Biochemist: What is the target, and where does the binder sit?

Structural biologist: It is a flagellin N-terminal domain-containing protein from Verrucomicrobiota, possibly just one domain of it. A 65-residue minibinder lies against a mostly helical site with many nonpolar side chains. Every structure and binding effect we discuss is computed rather than measured.

Biochemist: The target sequence is: MAATKAARAAAVEGVGGVQRTAPVDEVSRAESPSSIAMKSLELDGTKAADLKVQVEANEQALNDLQNVQSQAGEIAEKAAEASPEALNEAAGKVDELLEEGVTIANRKTEEGGFLFGGEQAKSEPFEAKKDADGKITEVNYRGTSEVGVEQLGSGFSVTPTIPGENTGATGAVGLVKDSRTGGDLFGNLISLRDNLLANEKEAIVERDIPALKKDAEHLIQHFGEVSATQMMLDTVKALAADIETTDGQPMSTVDKLGNIRYALHQALTDNRNFIQQDLLQPIE

The starting binder is: GSDVKVTVEPYKDSEDGEYYEKVILEYKDKDGNDKEEIFYIPKYFSKNNKKNIIKLIVIIIKKDQ

In silico complex, binder last:
């Protein structure tokens, strides 16, 4: 029940024609229609800045988690030819990666809440349980899978929050675990660590490596989503602004659509370079 | 305002070799003239974000009507 009431009301009232067909002319002469429309969007500068900051923080955390997953994958692939002593040393490295991953997943916002707790932002979303030796045996998500929809006006909305986990059939994709993708990064790191300690090379090759590849695919889905959201927020901000060109006139519809084309091209260029390292693009 | 007709079809660009969803928007401007705009959205974008981009474009077009 976390809908943003004020933003929704403004967007709904922008439905075409009913209230805007009659005396627009005189209001337009006092203030331009585009200036009035931008004010009626009720875009709070602080809210817009917080959304962009949040999405940038999401991207940084995803990049750090990808580094964790990639290092674990490399360890798992080398395990087939490793000595028992090398497997034990590798298990210690996976323990470090697991600690790092939990720290990333418990990252705070600048406002002091937790970034990936869903609607539960005031307590740590991930609880690591440790055995007598201090090894993590279980990571429990204590946040929610529910996230708010953020209204930006005129029927435009985004869902920038990533919940830590989502084991349901619908809703936002969980940061590290989601039933629909098969991702379960912390569970898979724990499995890999335990199999390394037990010298279970067949389990590592047949189970852990494929599971870690699912985690990589899961993170790539998040990168695509974050990149698209960043582009849309930047585009909305540029279009909502009364951007003057040569003589103080508002930007035309043709120019606004051109800016969207340019932003789509920029997002493709930046995101393609990152995704190409994982080579998950289908050839059809 | 008038309706905006949206057509989405797959597209592979022979120059860059990349896959897109080609989005064609057909509408009438404020003077009643027929207009057509074409956008190419990278195929790897999530389904939800592609829909949101199209929604943004439609909002811009409708605000101009």
């Amino acid at each position: 029940m976390a809908a943003t009431k004020a933003a929704r009301a403004a967007a709904v009232e922008g439905v075409g024609g009913v209230q805007r067909t009659a005396p627009v002319d005189e209001v337009s002469r006092a203030e331009s229609p585009s200036s009035i429309a931008m004010k009626s969007l009720e875009l709070d500068g602080t809210k817009a800045a917080d959304l962009k900051v949040q999405v940038e923080a999401n991207e940084q955390a995803l990049n750090d988690l990808q580094n964790v997953q990639s290092q674990a994958g490399e360890i798992a692939e080398k395990a087939a030819e490793a000595s028992p002593e090398a497997l034990n040393e590798a298990a210690g490295k996976v323990d470090e990666l697991l600690e790092e991953g939990v720290t990333i997943a418990n990252r705070k916002t600048e406002e002091g809440g937790f970034l990936f707790g869903g609607e539960q932002a005031k307590s740590e979303p991930f609880e690591a349980k440790k055995d007598a030796d201090g090894k993590i045996t279980e990571v429990n998500y204590r946040g929610t899978s529910e996230v708010g929809v953020e209204q930006l006006g005129s029927g435009f909305s985004v869902t920038p929050t990533i919940p830590g986990e989502n084991t349901g059939a619908t809703g936002a994709v969980g940061l590290v675990k989601d039933s629909r993708t098969g991702g379960d990064l912390f569970g898979n790191l724990i499995s890999l660590r335990d199999n390394l300690l037990a010298n279970e090379k067949e389990a590592i090759v047949e189970r852990d490596i494929p599971a870690l590849k699912k985690d990589a695919e899961h993170l790539i889905q998040h990168f695509g989503e974050v990149s698209a959201t960043q582009m849309m927020l930047d585009t909305v901000k540029a279009l909502a602004a009364d951007i003057e060109t040569t003589d103080g006139q508002p930007m035309s519809t043709v120019d606004k659509l051109g800016n969207i084309r340019y932003a789509l091209h920029q997002a493709l260029t930046d995101n393609r370079n990152f995704i190409q390292q994982d080579l998950l693009q289908p050839i059809e | 305002g008038s309706d905006v007709k949206v057509t989405v079809e797959p597209y592979k660009d022979s120059e860059d070799g990349e896959y897109y969803e080609k989005v064609i928007l057909e509408y009438k401007d404020k003077d009643g003239n027929d207009k057509e705009e074409i956008f190419y959205i990278p195929k790897y974008f999530s389904k939800n974000n592609k829909k949101n981009i199209i929604k943004l474009i439609v909002i811009i077009i409708k605000k101009d009507q």

What holds them together?

Structural biologist: On the binder's helix, Leu56, Ile57, Ile59 and Ile60 cover a patch including target Phe156, Leu239, Leu257 and Ile260. On a binder strand, Phe39 and Pro42 add nonpolar contacts, while Glu37 forms a salt bridge with target Arg261. The connecting loop contributes Tyr44 and Phe45.

Biochemist: That design is our reference until something beats it. What is the expected effect of Phe45Trp + Asn49Tyr + Leu56Val?

Structural biologist: It is expected to diminish binding. In the reference, Phe45 rests on target Ala228 and Leu264, Asn49 hydrogen-bonds to target Glu225, and Leu56 meets target Phe156, Thr235 and Leu239. The variant cannot be placed reliably. Two larger side chains may crowd target Ala228, or valine may fall short, but the effects cannot be separated.

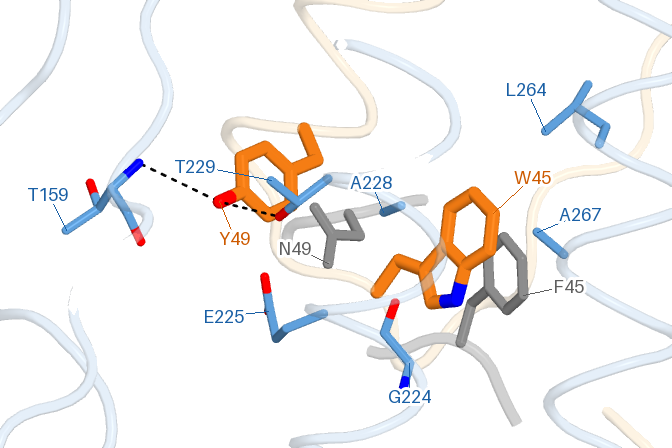
Asn49Tyr and Phe45Trp near target Glu225, Ala228 and Leu264, with old side chains gray, new ones orange and target residues blue. Here and below, any dashes link polar atoms that lie close in one sampled model; only those that persist from model to model count as bonds in the text.

Biochemist: Does Asn48Tyr strengthen, weaken or preserve binding?

Structural biologist: It preserves it, by this estimate, so the reference stays. This helix position has no lasting target contact as asparagine, and tyrosine only grazes target Ser157. The binder shifts and its Lys55 gains a hydrogen bond to the backbone of target Gly155, without evident benefit.

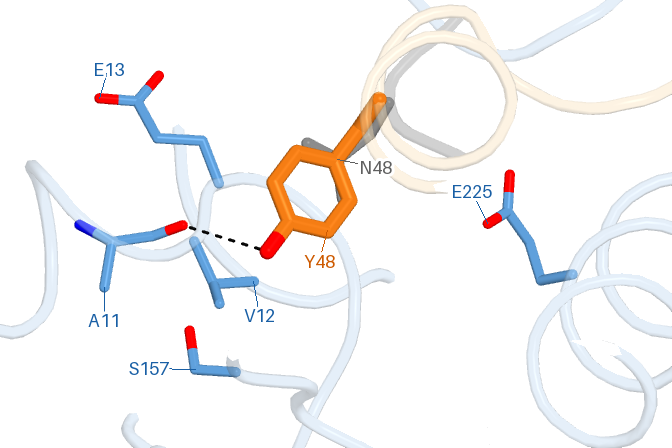
Asn48Tyr with target Ser157 and Glu225.

Biochemist: Summarise the consequence of Glu18Leu.

Structural biologist: Enhanced binding is predicted, and this becomes the reference. The strand residue trades a salt bridge with target Arg272 for packing against target Ile275 and Gln276. As the binder resettles, Tyr44 reaches target Leu280, and Phe45 reaches target Met231 and Ala267. Burying nonpolar surface probably repays more here than a charge pair that competes with water.

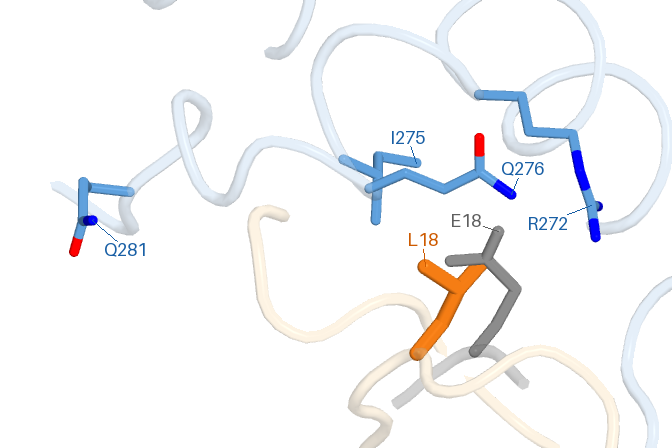
Glu18Leu with target Arg272, Ile275 and Gln276.

Biochemist: Is Phe39Trp + Tyr40Phe worse than the reference, or better?

Structural biologist: Its modelled binding is worse. Trp39 keeps the strand's contacts with target Leu257, Ile260 and Arg261 and adds target Leu264, which position 40 only brushes with either ring. However, the binder moves, and its Glu37 loses both target Leu257 and the salt bridge to target Arg261. The bulkier indole may displace the strand, though neither substitution is tested alone.

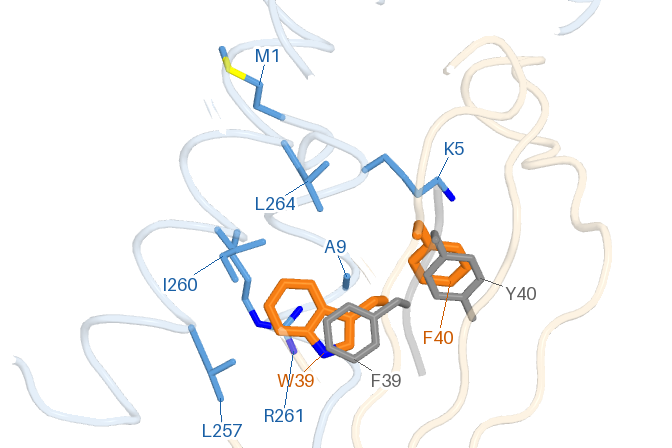
Phe39Trp and Tyr40Phe with target Leu257, Ile260, Arg261 and Leu264.

Biochemist: Is binding lost, kept or gained with Ile59Tyr?

Structural biologist: It is predicted to be kept, and the reference is unchanged. This helix position stays on target Phe156 and exchanges target Leu41 for target Leu43 and Ser154. Binder Leu56 gains target Met232, but Phe45 leaves target Met231 and Asn52 leaves target Phe156 and Ser157. The gains and losses seem to cancel.

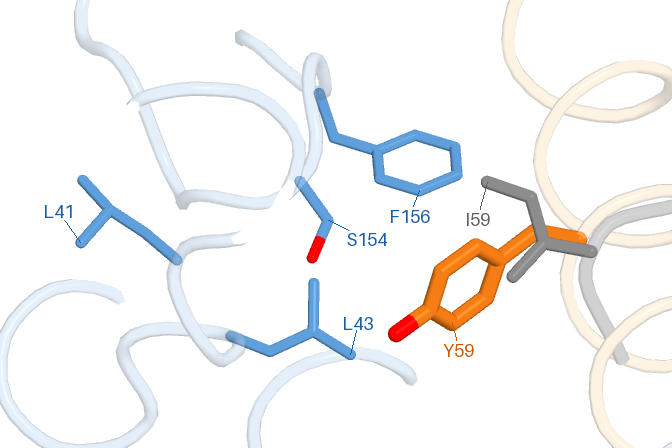
Ile59Tyr with target Leu41, Leu43, Ser154 and Phe156.

Biochemist: Does Asp13Ile + Pro42Phe + Ile53Met make a better or a worse binder?

Structural biologist: A far worse one, by prediction. Beforehand, Pro42 lies on target Leu268 and Ile53 on target Met231, while Asp13 has no stable target partner. No dependable arrangement emerges afterwards. Replacing a compact, rigid proline just before the binding loop could disturb it, but the other substitutions may contribute.

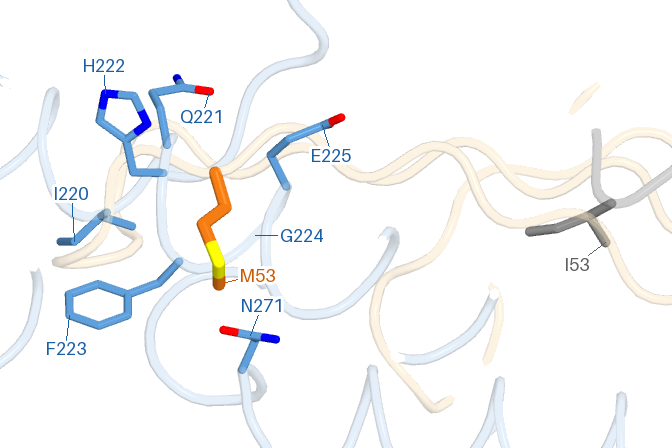
Ile53Met laid onto the earlier design's pose, with target Gly224, Glu225 and Asn271.

Biochemist: What should we expect from Lys47Tyr + Ile57Ala?

Structural biologist: Diminished binding is expected. Lys47 lies against target Glu284, whereas tyrosine finds no regular partner. Further along the helix, Ile57 presses on target Ile260, which alanine scarcely reaches. Despite new contacts elsewhere, binder Tyr44 also loses its hydrogen bonds to target Ala267 and Asn271. Either substitution could be loosening the fit.

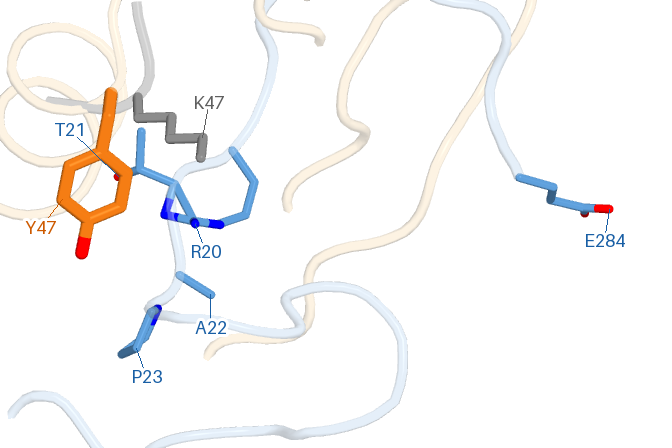
Lys47Tyr with target Arg20, Pro23 and Glu284.

Biochemist: What is your estimate for Phe39Leu + Phe45Val?

Structural biologist: Binding weakens, by this estimate. Phe39 covers target Leu257, Ile260 and Arg261, but leucine merely skims the arginine. Phe45 spans target Ala228, Met231, Leu264 and Ala267, but valine retains only the first. Binder Tyr44 again loses its hydrogen bonds. The smaller side chains apparently cannot cover what the rings do, though their separate costs are unknown.

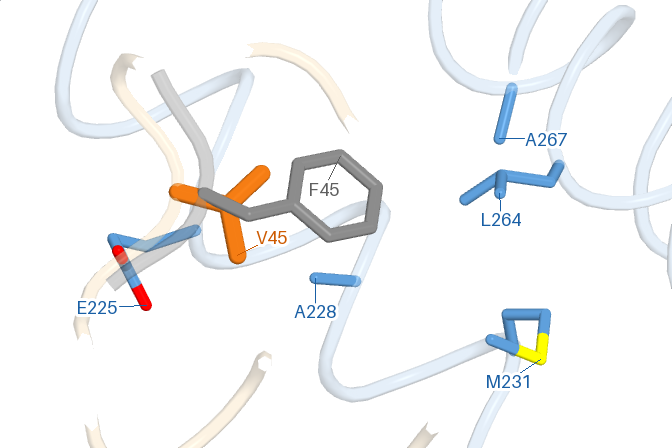
Phe45Val with target Ala228, Met231, Leu264 and Ala267.

Biochemist: Sum up Ile57Leu for me.

Structural biologist: Reduced binding, as computed. Both isomers sit against target Ile260, but the binder shifts and its Ile59 parts from target Leu41. The different branching may alter how the helix sits, although the contacts explain little.

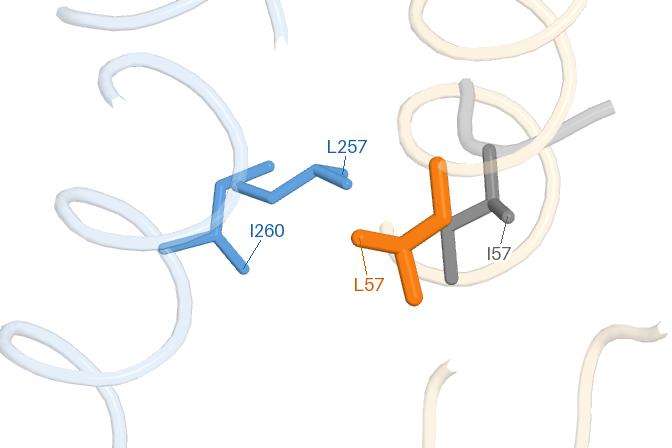
Ile57Leu with target Leu257 and Ile260.

Biochemist: Is Tyr44Ala + Leu56Ala + Asp64Asn better or worse than the reference?

Structural biologist: It is predicted to be far worse. Tyr44 normally contacts target Gly224, Ile275 and Leu280, and hydrogen-bonds to target Asn271 and the backbone of target Ala267. Leu56 fills the patch around target Phe156, and Asp64 hydrogen-bonds to target Thr253. The variant has no trustworthy placement. Stripping large side chains from both loop and helix is a plausible cause, though no substitution is isolated.

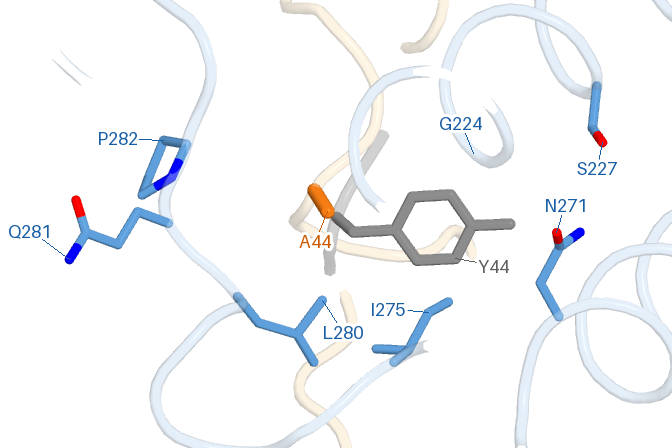
Tyr44Ala with target Gly224, Asn271, Ile275 and Leu280.

Biochemist: Is binding gained or lost with Leu18Pro + Lys47Glu + Leu56Pro?

Structural biologist: Predicted binding declines steeply. The reference has Leu18 on target Ile275 and Gln276, Lys47 on target Glu284, and Leu56 in the nonpolar patch. The new contacts are too uncertain to describe. Proline lacks a backbone hydrogen-bond donor and could disrupt both strand and helix, while glutamate might repel target Glu284.

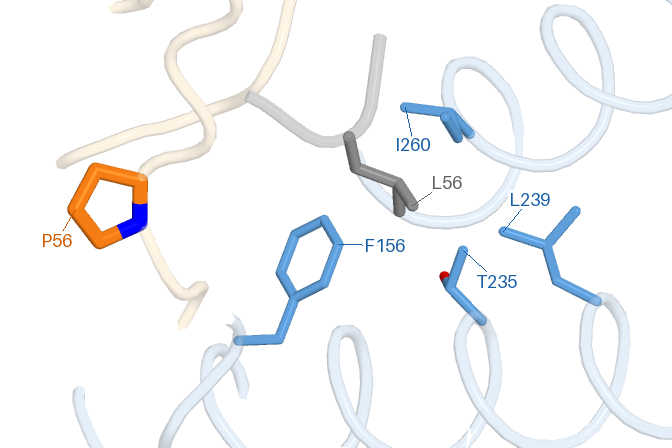
Leu56Pro laid onto the earlier design's pose, with target Phe156, Thr235, Leu239 and Ile260.

Biochemist: Does Ile59Tyr + Lys62Leu give a better or a worse binder?

Structural biologist: A better binder, in the prediction, and both substitutions join Glu18Leu in the reference. Position 59 moves from target Leu41 and Phe156 to target Leu43, while position 62 has no persistent target contact before or after. Binder Leu18 gains target Leu268, and binder Lys63 moves away from target Lys256, perhaps easing repulsion. Since Ile59Tyr alone is about neutral, Leu62 seems to help indirectly, possibly only alongside the tyrosine.

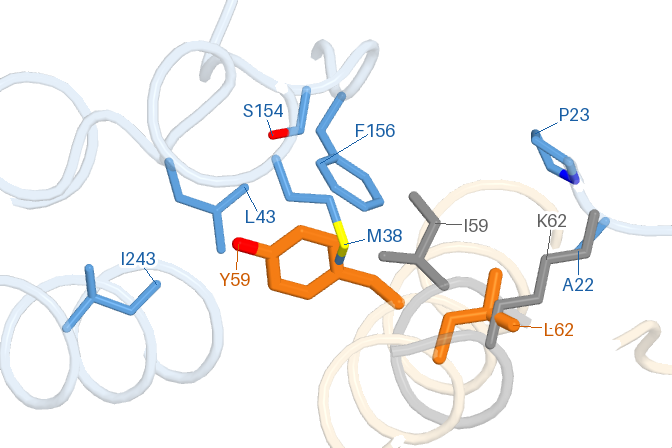
Ile59Tyr and Lys62Leu with target Leu43, Ser154 and Phe156.

Biochemist: What effect is expected from Ile57Leu on this reference?

Structural biologist: It is again expected to diminish binding, so isoleucine stays for this round. Either side chain meets target Ile260, and binder Tyr59 even gains target Phe156. The contacts do not explain the decline.

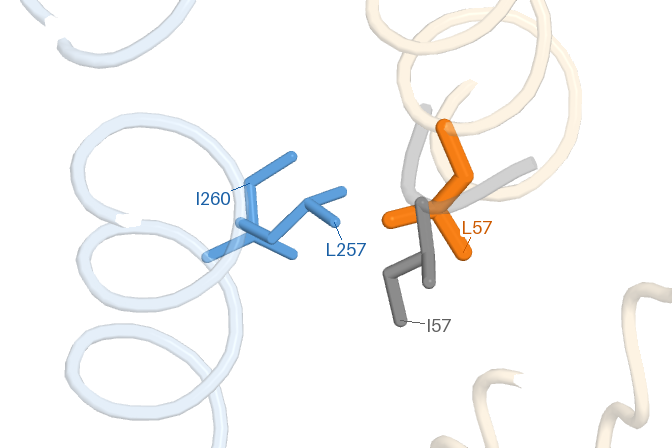
Ile57Leu beside target Leu257 and Ile260.

Biochemist: Does Asp13Glu + Asn48Lys + Ile57Leu strengthen, weaken or preserve binding?

Structural biologist: It strengthens it, by this estimate, and all three are kept. Position 13 still lacks a steady target partner, and position 57 still meets target Ile260. Position 48 gives up a hydrogen bond to the backbone of target Ser157 for a glancing contact with target Thr159. The binder shifts: Tyr19 and Lys43 engage target Asp278, while Leu18 leaves target Ile275 and Gln276. Since Ile57Leu alone is unfavorable, the gain presumably depends on one or both of its companions.

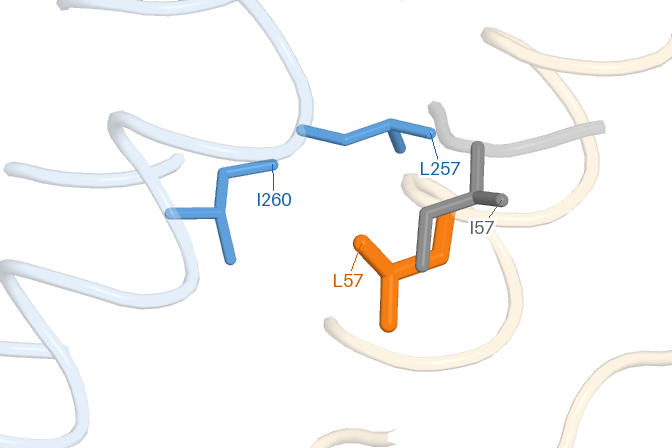
Ile57Leu near target Leu257 and Ile260.

Biochemist: Which design is best overall?

Structural biologist: That one, with far better predicted binding than the start and a confidently modelled interface. It carries Asp13Glu + Glu18Leu + Asn48Lys + Ile57Leu + Ile59Tyr + Lys62Leu.

Its sequence is: GSDVKVTVEPYKESEDGLYYEKVILEYKDKDGNDKEEIFYIPKYFSKKNKKNIIKLLVYIILKDQ

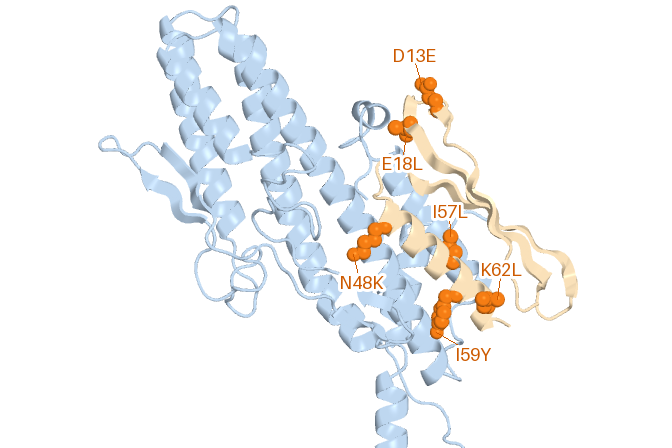
The whole final complex, with the target pale blue, the binder pale orange and side chains that differ from the start as orange spheres.

Biochemist: So what does this target want from a binder?

Structural biologist: The predictions favor well-fitted nonpolar side chains supported by polar contacts. Leucine over glutamate at binder position 18 is the clearest single gain. Phe39 covers target Leu257 and Leu264, the Tyr44 and Phe45 rings lie around target Gly224 and Ala267, and Leu56, Tyr59 and Ile60 cover the patch from target Phe156 to target Leu257. Binder Glu37 and Lys47 pair with target Arg261 and Glu284, while binder Asn49 and Asp64 hydrogen-bond to target Glu225 and Thr253.

They disfavor shrinking binder positions 39, 44, 45, 56 or 57, tryptophan at 39 or 45, proline at 18 or 56, and replacing Pro42 or Lys47, although those warnings all come from combined substitutions. At position 57, they favor isoleucine over leucine when that is the only change.